# Side-chain changes in a minibinder against 3-hydroxyacyl-ACP dehydratase

The surface covered by the binder on this Actinomycetes 3-hydroxyacyl-ACP dehydratase comprised a helical region together with neighbouring loops and strands. All structures and outcomes described here were computed, and none was tested experimentally.

Target sequence: MTQVVHDPSAAPGRTEAVASFPVDAGDPVFPGHYPGYPVLPGVYLIEYADRAVRAQPALAAGGPPVRLAAVERCRFLAPVYPGDVVTIALTAEDTEAGLRCTAKAATGRGPAADITLSYRREQAG

Starting 65-residue binder: GDYFFYFFPIPLKEGDFEKLRIIKKYLKKNLSDEVYKIVKELQKEFMKENGYSEKLIKKFEKIFQ

Each mutant was built on, and compared with, the best design at that point, termed the current lead. Residues belong to the binder unless assigned to the target.

## Asp2Glu + Phe5Val + Leu31Phe

The starting design had no reliable placement on the target, so these three loop residues had no assignable contacts. The mutant was a poorer predicted binder. It also lacked a reliable placement, leaving the decline unexplained.

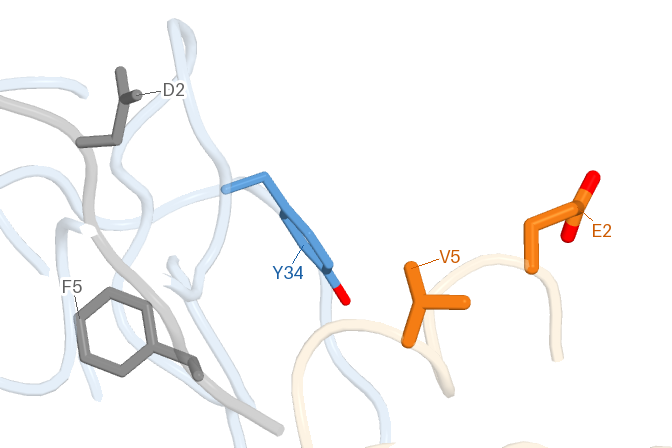
Phe5Val and Asp2Glu near target Tyr34, with the old binder overlaid on the new pose (old side chains gray, new orange, target residues blue). Dashes in these pictures mark polar contacts in a single prediction; the text goes by what most predictions agree on, which may be fewer bonds.

## Tyr3Pro + Phe4Leu + Leu42Tyr

Two loop residues and Leu42 in the second helix, all without defined contacts, were replaced. The result was a far better predicted binder and became the current lead. Tyr42 rested against target Val71 and Cys74 and hydrogen-bonded to the latter's backbone, whereas Pro3 and Leu4 made no consistent contact. Tyr42 may have anchored the helix to the target's strands, although its effect was not isolated.

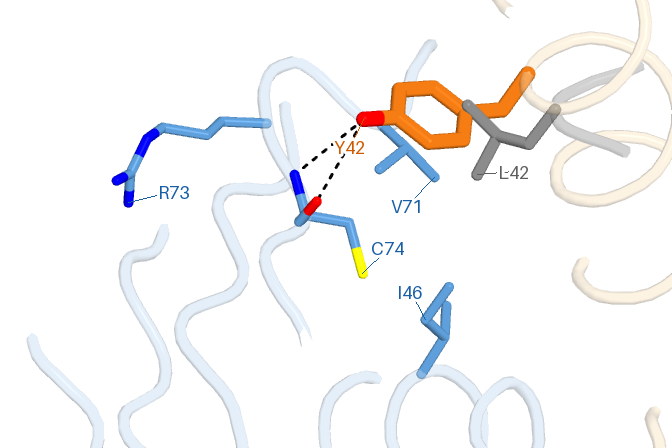
Leu42Tyr with target Ile46, Val71, Arg73 and Cys74.

## Phe7Leu + Val39Asp

Loop residue Phe7 touched target Phe76 and shared a backbone hydrogen bond with target Val43, while Val39 in the second helix lay against target Val43 and Ile46. Changing both gave a much poorer predicted binder. No dependable pose remained, plausibly because burying aspartate against nonpolar side chains is costly.

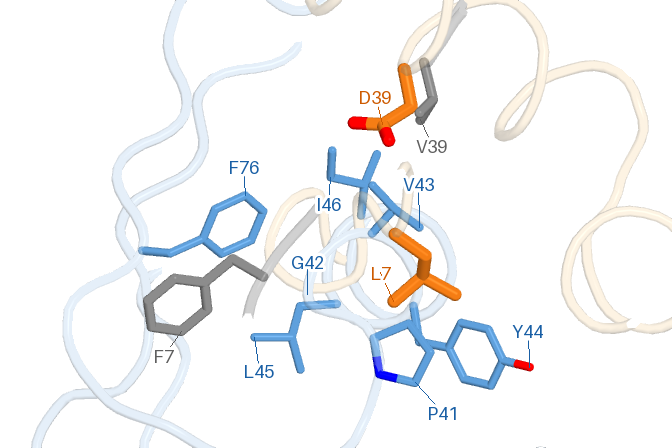
Phe7Leu and Val39Asp overlaid on the earlier pose, near target Val43, Ile46 and Phe76.

## Tyr26Gln + Asn30Asp

In the first helix, Tyr26 contacted target Pro28 and Val29, and Asn30 touched and hydrogen-bonded to target Tyr44. This mutant, a better predicted binder, was carried forward. Those contacts persisted, Asp30 added a backbone hydrogen bond with target Arg51, and Pro9 reached target His33. These gains may have outweighed repulsion between Asp30 and target Asp27.

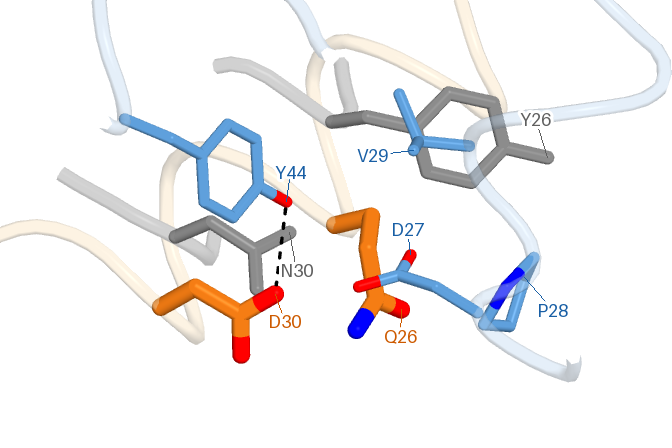
Asn30Asp and Tyr26Gln with target Asp27, Pro28, Val29 and Tyr44.

## Ile38Met

Ile38, in the second helix, sat against target Leu68 and Ala70. With methionine there, the design was a poorer predicted binder. Met38 kept both partners, but Ile23 lost target Val29 and Leu31 lost target Glu47, suggesting that the longer, more flexible side chain altered how the binder sat.

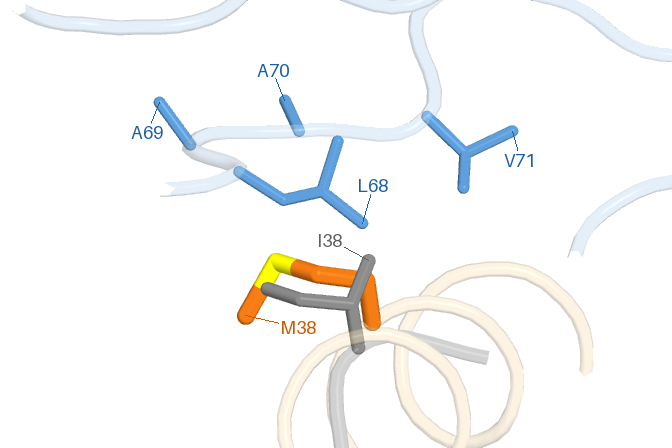
Ile38Met with target Leu68, Ala69, Ala70 and Val71.

## Asp2Gln + Phe7Leu + Gln26Asp

Asp2 had no stable partner, Phe7 nestled among target Val43, Ile46, Cys74 and Phe76, and Gln26 met target Pro28 and Val29. Predicted binding was essentially unchanged, and the current lead was kept. Gln2 grazed target Arg75, Asp26 retained both partners, and Leu7 made only a backbone hydrogen bond with target Val43. Leu27 and Val35 also lost some packing, perhaps offset by relief of the repulsion between Glu34 and target Asp50.

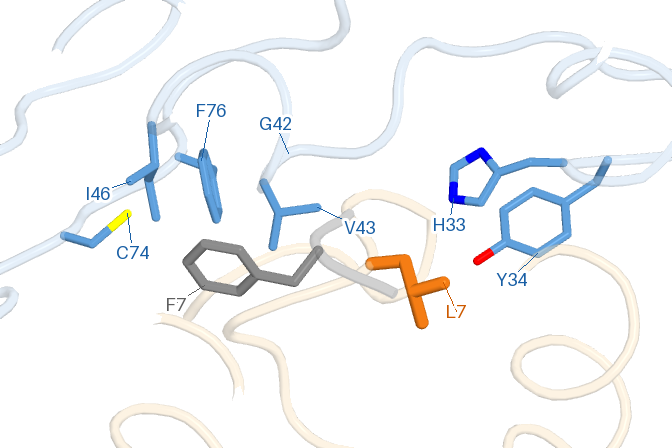
Phe7Leu with target Val43, Ile46, Cys74 and Phe76.

## Gln26Phe + Val35Leu

Gln26 bordered target Pro28 and Val29, while Val35 in the second helix fitted against target Ile46, Glu47 and Asp50. Enlarging both produced a far poorer predicted binder. It could not be placed reliably, possibly because leucine crowded the target's helix, though Phe26 may have contributed.

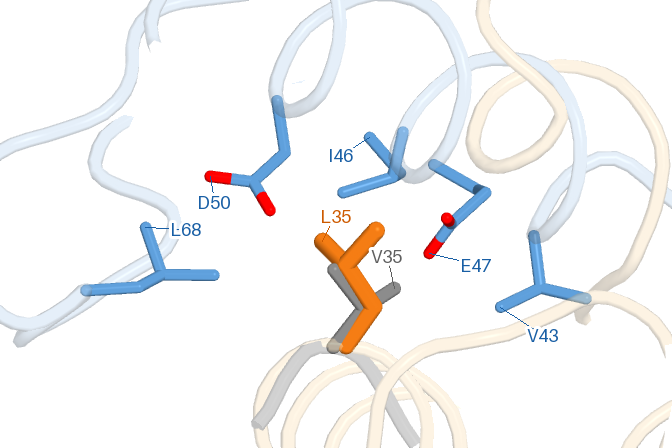
Val35Leu overlaid on the earlier pose, near target Ile46, Glu47 and Asp50.

## Phe5His + Gln26Glu

Phe5 lacked a consistent contact, and Gln26 lay on target Pro28 and Val29. The mutant was a comparable predicted binder and was not adopted. His5 gained a backbone hydrogen bond with target Tyr34, Glu26 kept its packing but approached the like-charged target Asp27, and Ile23 lost target Val29. These effects may have cancelled.

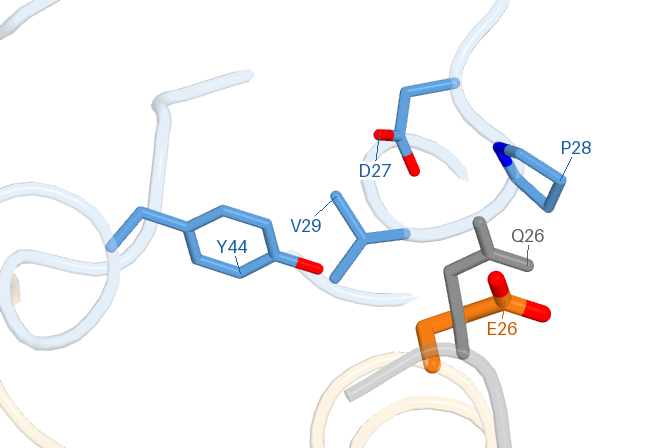
Gln26Glu with target Asp27, Pro28, Val29 and Tyr44.

## Phe7Val + Leu27Arg + Glu34Ser

Phe7 occupied its nonpolar patch, and Leu27 in the first helix covered target Val43 and Tyr44. Glu34, in the second helix, formed a salt bridge with target Arg54 and both touched target Leu68 and hydrogen-bonded to its backbone. A much poorer predicted binder resulted. Val7 and Ser34 only brushed the target, Arg27 found no steady partner, and Tyr6, Pro9 and Ile23 lost contacts. Gains at Lys19 and Ser32 apparently could not replace the lost packing.

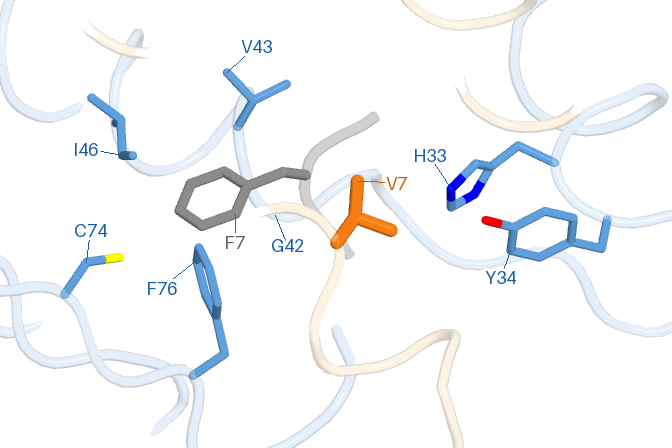
Phe7Val with target His33, Tyr34, Gly42, Val43 and Phe76.

## Phe7Leu + Gln26Asn + Leu27Lys

Phe7 and Leu27 both contacted target Val43, while Gln26 touched target Pro28 and Val29. This combination was a far poorer predicted binder. Leu7 kept only target Ile46 and Phe76, Asn26 kept only target Val29, and Lys27 disengaged. Because Leu7 had been tolerated once, a charge at nonpolar position 27 was a plausible cause.

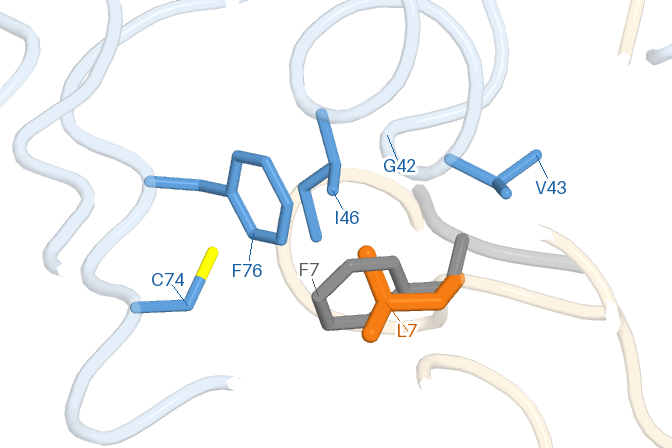
Phe7Leu with target Gly42, Val43, Ile46, Cys74 and Phe76.

## Tyr42Arg

Tyr42 lay against target Val71 and Cys74, by now without its earlier hydrogen bond. Arginine made the design a better predicted binder, and it became the current lead. Arg42 touched target Val71 and hydrogen-bonded to its backbone, while Phe7 gained a backbone hydrogen bond with target Gly42. A long hydrogen-bond donor probably suited the accessible backbone of this target strand.

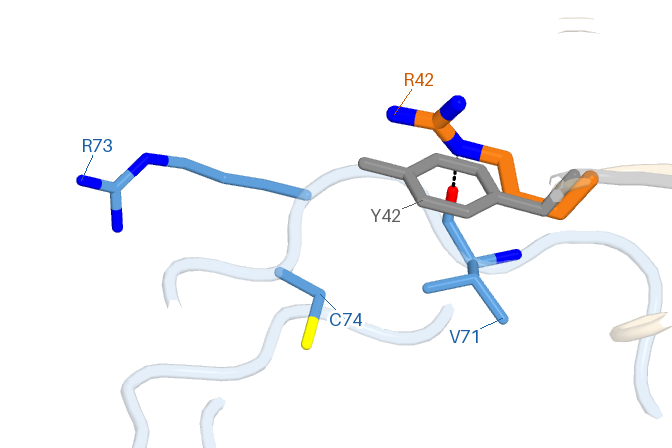
Tyr42Arg with target Val71, Arg73 and Cys74.

## Leu4Tyr + Phe7Leu + Glu34Phe

Leu4 now touched target Val39, Phe7 filled its patch, and Glu34 engaged target Arg54, Arg67 and Leu68. The mutant proved a much poorer predicted binder. It had no trustworthy pose to interpret, although phenylalanine at position 34 could not have reproduced glutamate's polar interactions.

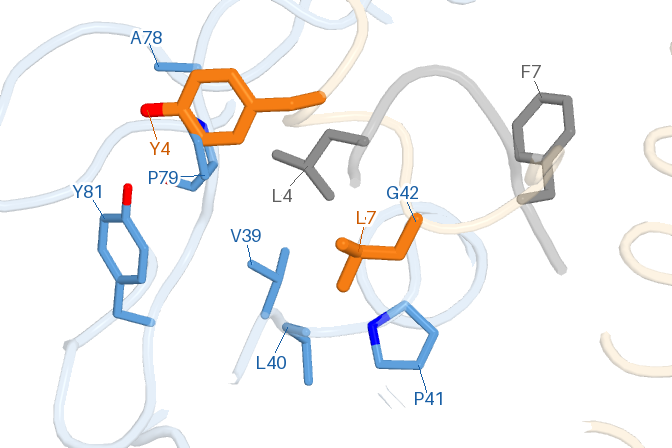
Phe7Leu and Leu4Tyr overlaid on the earlier pose, near target Val39, Pro41 and Gly42.

## Glu18Asp + Glu34Asp

Glu18, in the first helix, had no regular target contact, whereas Glu34 reached target Arg54, Arg67 and Leu68. Shortening both yielded a far poorer predicted binder. Asp34 scarcely reached those partners, the pose shifted, and Leu27 and Leu31 lost target Val43 and Tyr44, respectively. Asp18 still had no partner, so the contacts did not reveal its role.

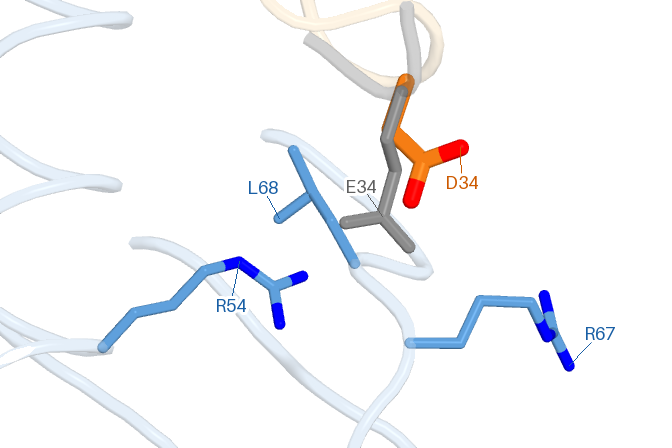
Glu34Asp with target Arg54, Arg67 and Leu68.

## Leu4Phe + Glu34Tyr + Arg42Met

Leu4 met target Val39, Glu34 paired with target Arg54, and Arg42 hydrogen-bonded to target Val71. Their replacement left a much poorer predicted binder. Phe4 added target Tyr37, but Tyr34 touched only target Arg67, and Met42 kept its packing without the hydrogen bond. Phe7 and Ile38 also lost packing. Removing polar interactions at two points along the second helix may have loosened it.

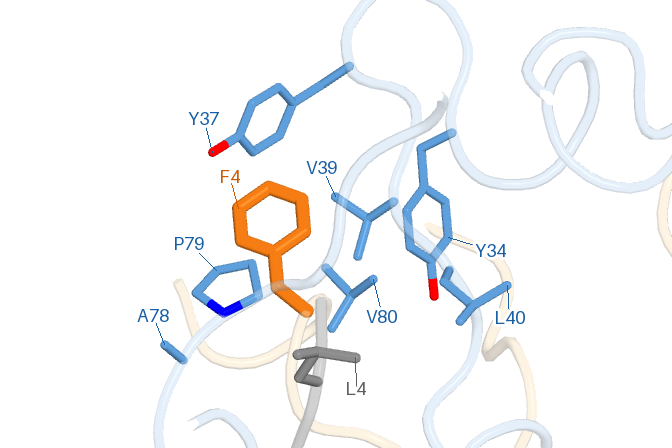
Leu4Phe with target Tyr34, Tyr37 and Val39.

## Ser32His + Val35Tyr

Ser32, in the loop between the helices, made a backbone hydrogen bond with target Glu47, and Val35 abutted target Ile46, Glu47 and Asp50. The mutant was a far poorer predicted binder. As with the Val35Leu combination, no reliable pose emerged, consistent with limited room at position 35, although neither mutant isolated that change.

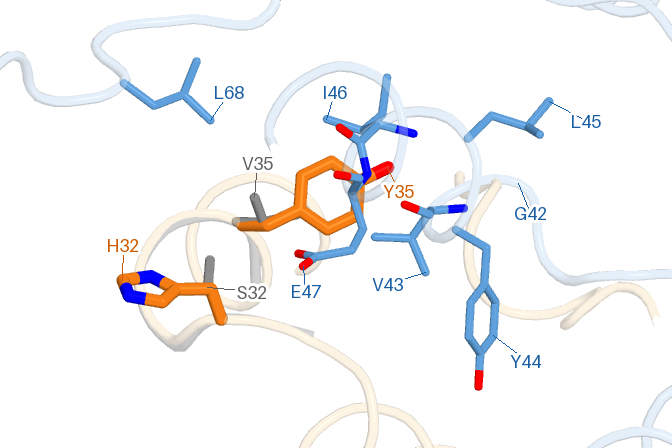
Val35Tyr and Ser32His overlaid on the earlier pose, near target Val43, Ile46 and Glu47.

## Glu34Asp

Glu34, which engaged target Arg54, Arg67 and Leu68 but lay near the like-charged target Asp50, was now shortened alone. The design was about as good a predicted binder as the current lead, which was retained. Asp34 only skimmed target Arg54 and Leu68, while Ile38 gained target Ala69. The salt bridge thus seemed dispensable, perhaps because repulsion eased as well. The earlier decline probably involved Glu18Asp, alone or in combination.

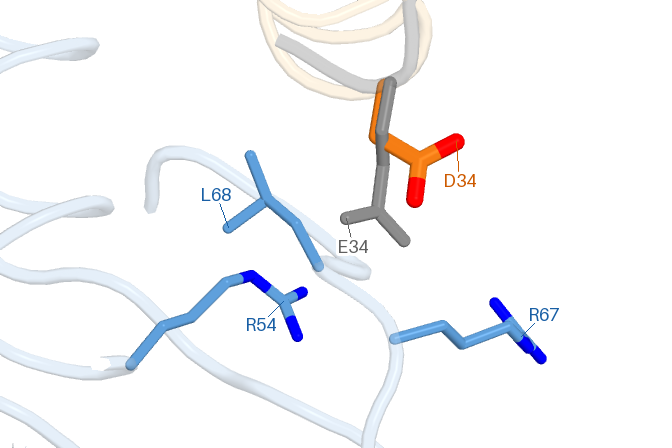
Glu34Asp beside target Arg54, Arg67 and Leu68.

## The resulting design and the target's preferences

The best design carried Tyr3Pro + Phe4Leu + Tyr26Gln + Asn30Asp + Leu42Arg, with position 42 passing through tyrosine. It was a far better predicted binder than the start, with a confidently modelled interface.

Final sequence: GDPLFYFFPIPLKEGDFEKLRIIKKQLKKDLSDEVYKIVKERQKEFMKENGYSEKLIKKFEKIFQ

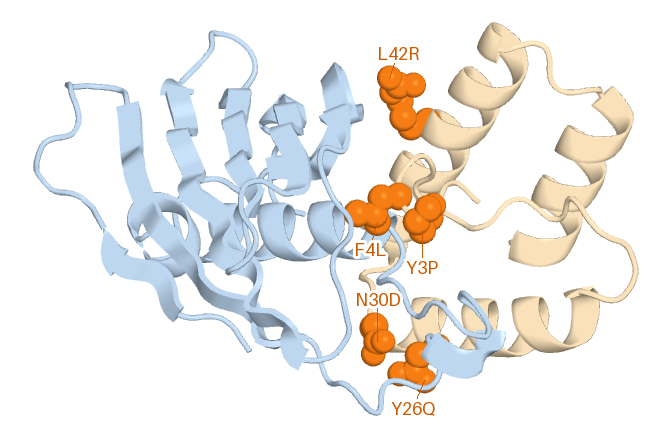
The final complex, with the target pale blue, the binder pale orange and side chains that differ from the start shown as orange spheres.

The predictions favored a nonpolar core over target Val43, Tyr44 and Ile46, supplied by Phe7, Phe8, Leu27, Leu31, Val35 and Val39. Phenylalanine packed most fully at position 7, although leucine was tolerated once. Along the target's strand, isoleucine was preferred to methionine at position 38, and arginine, bonding to the backbone of target Val71, to tyrosine at position 42.

Around that core, the predictions favored Gln26 together with Asp30, and accepted either acidic residue at positions 26 and 34. They argued against charges at positions 27 and 39, larger side chains at position 35, and serine or aromatic residues at position 34, though each of these cautions came from mutants with several changes.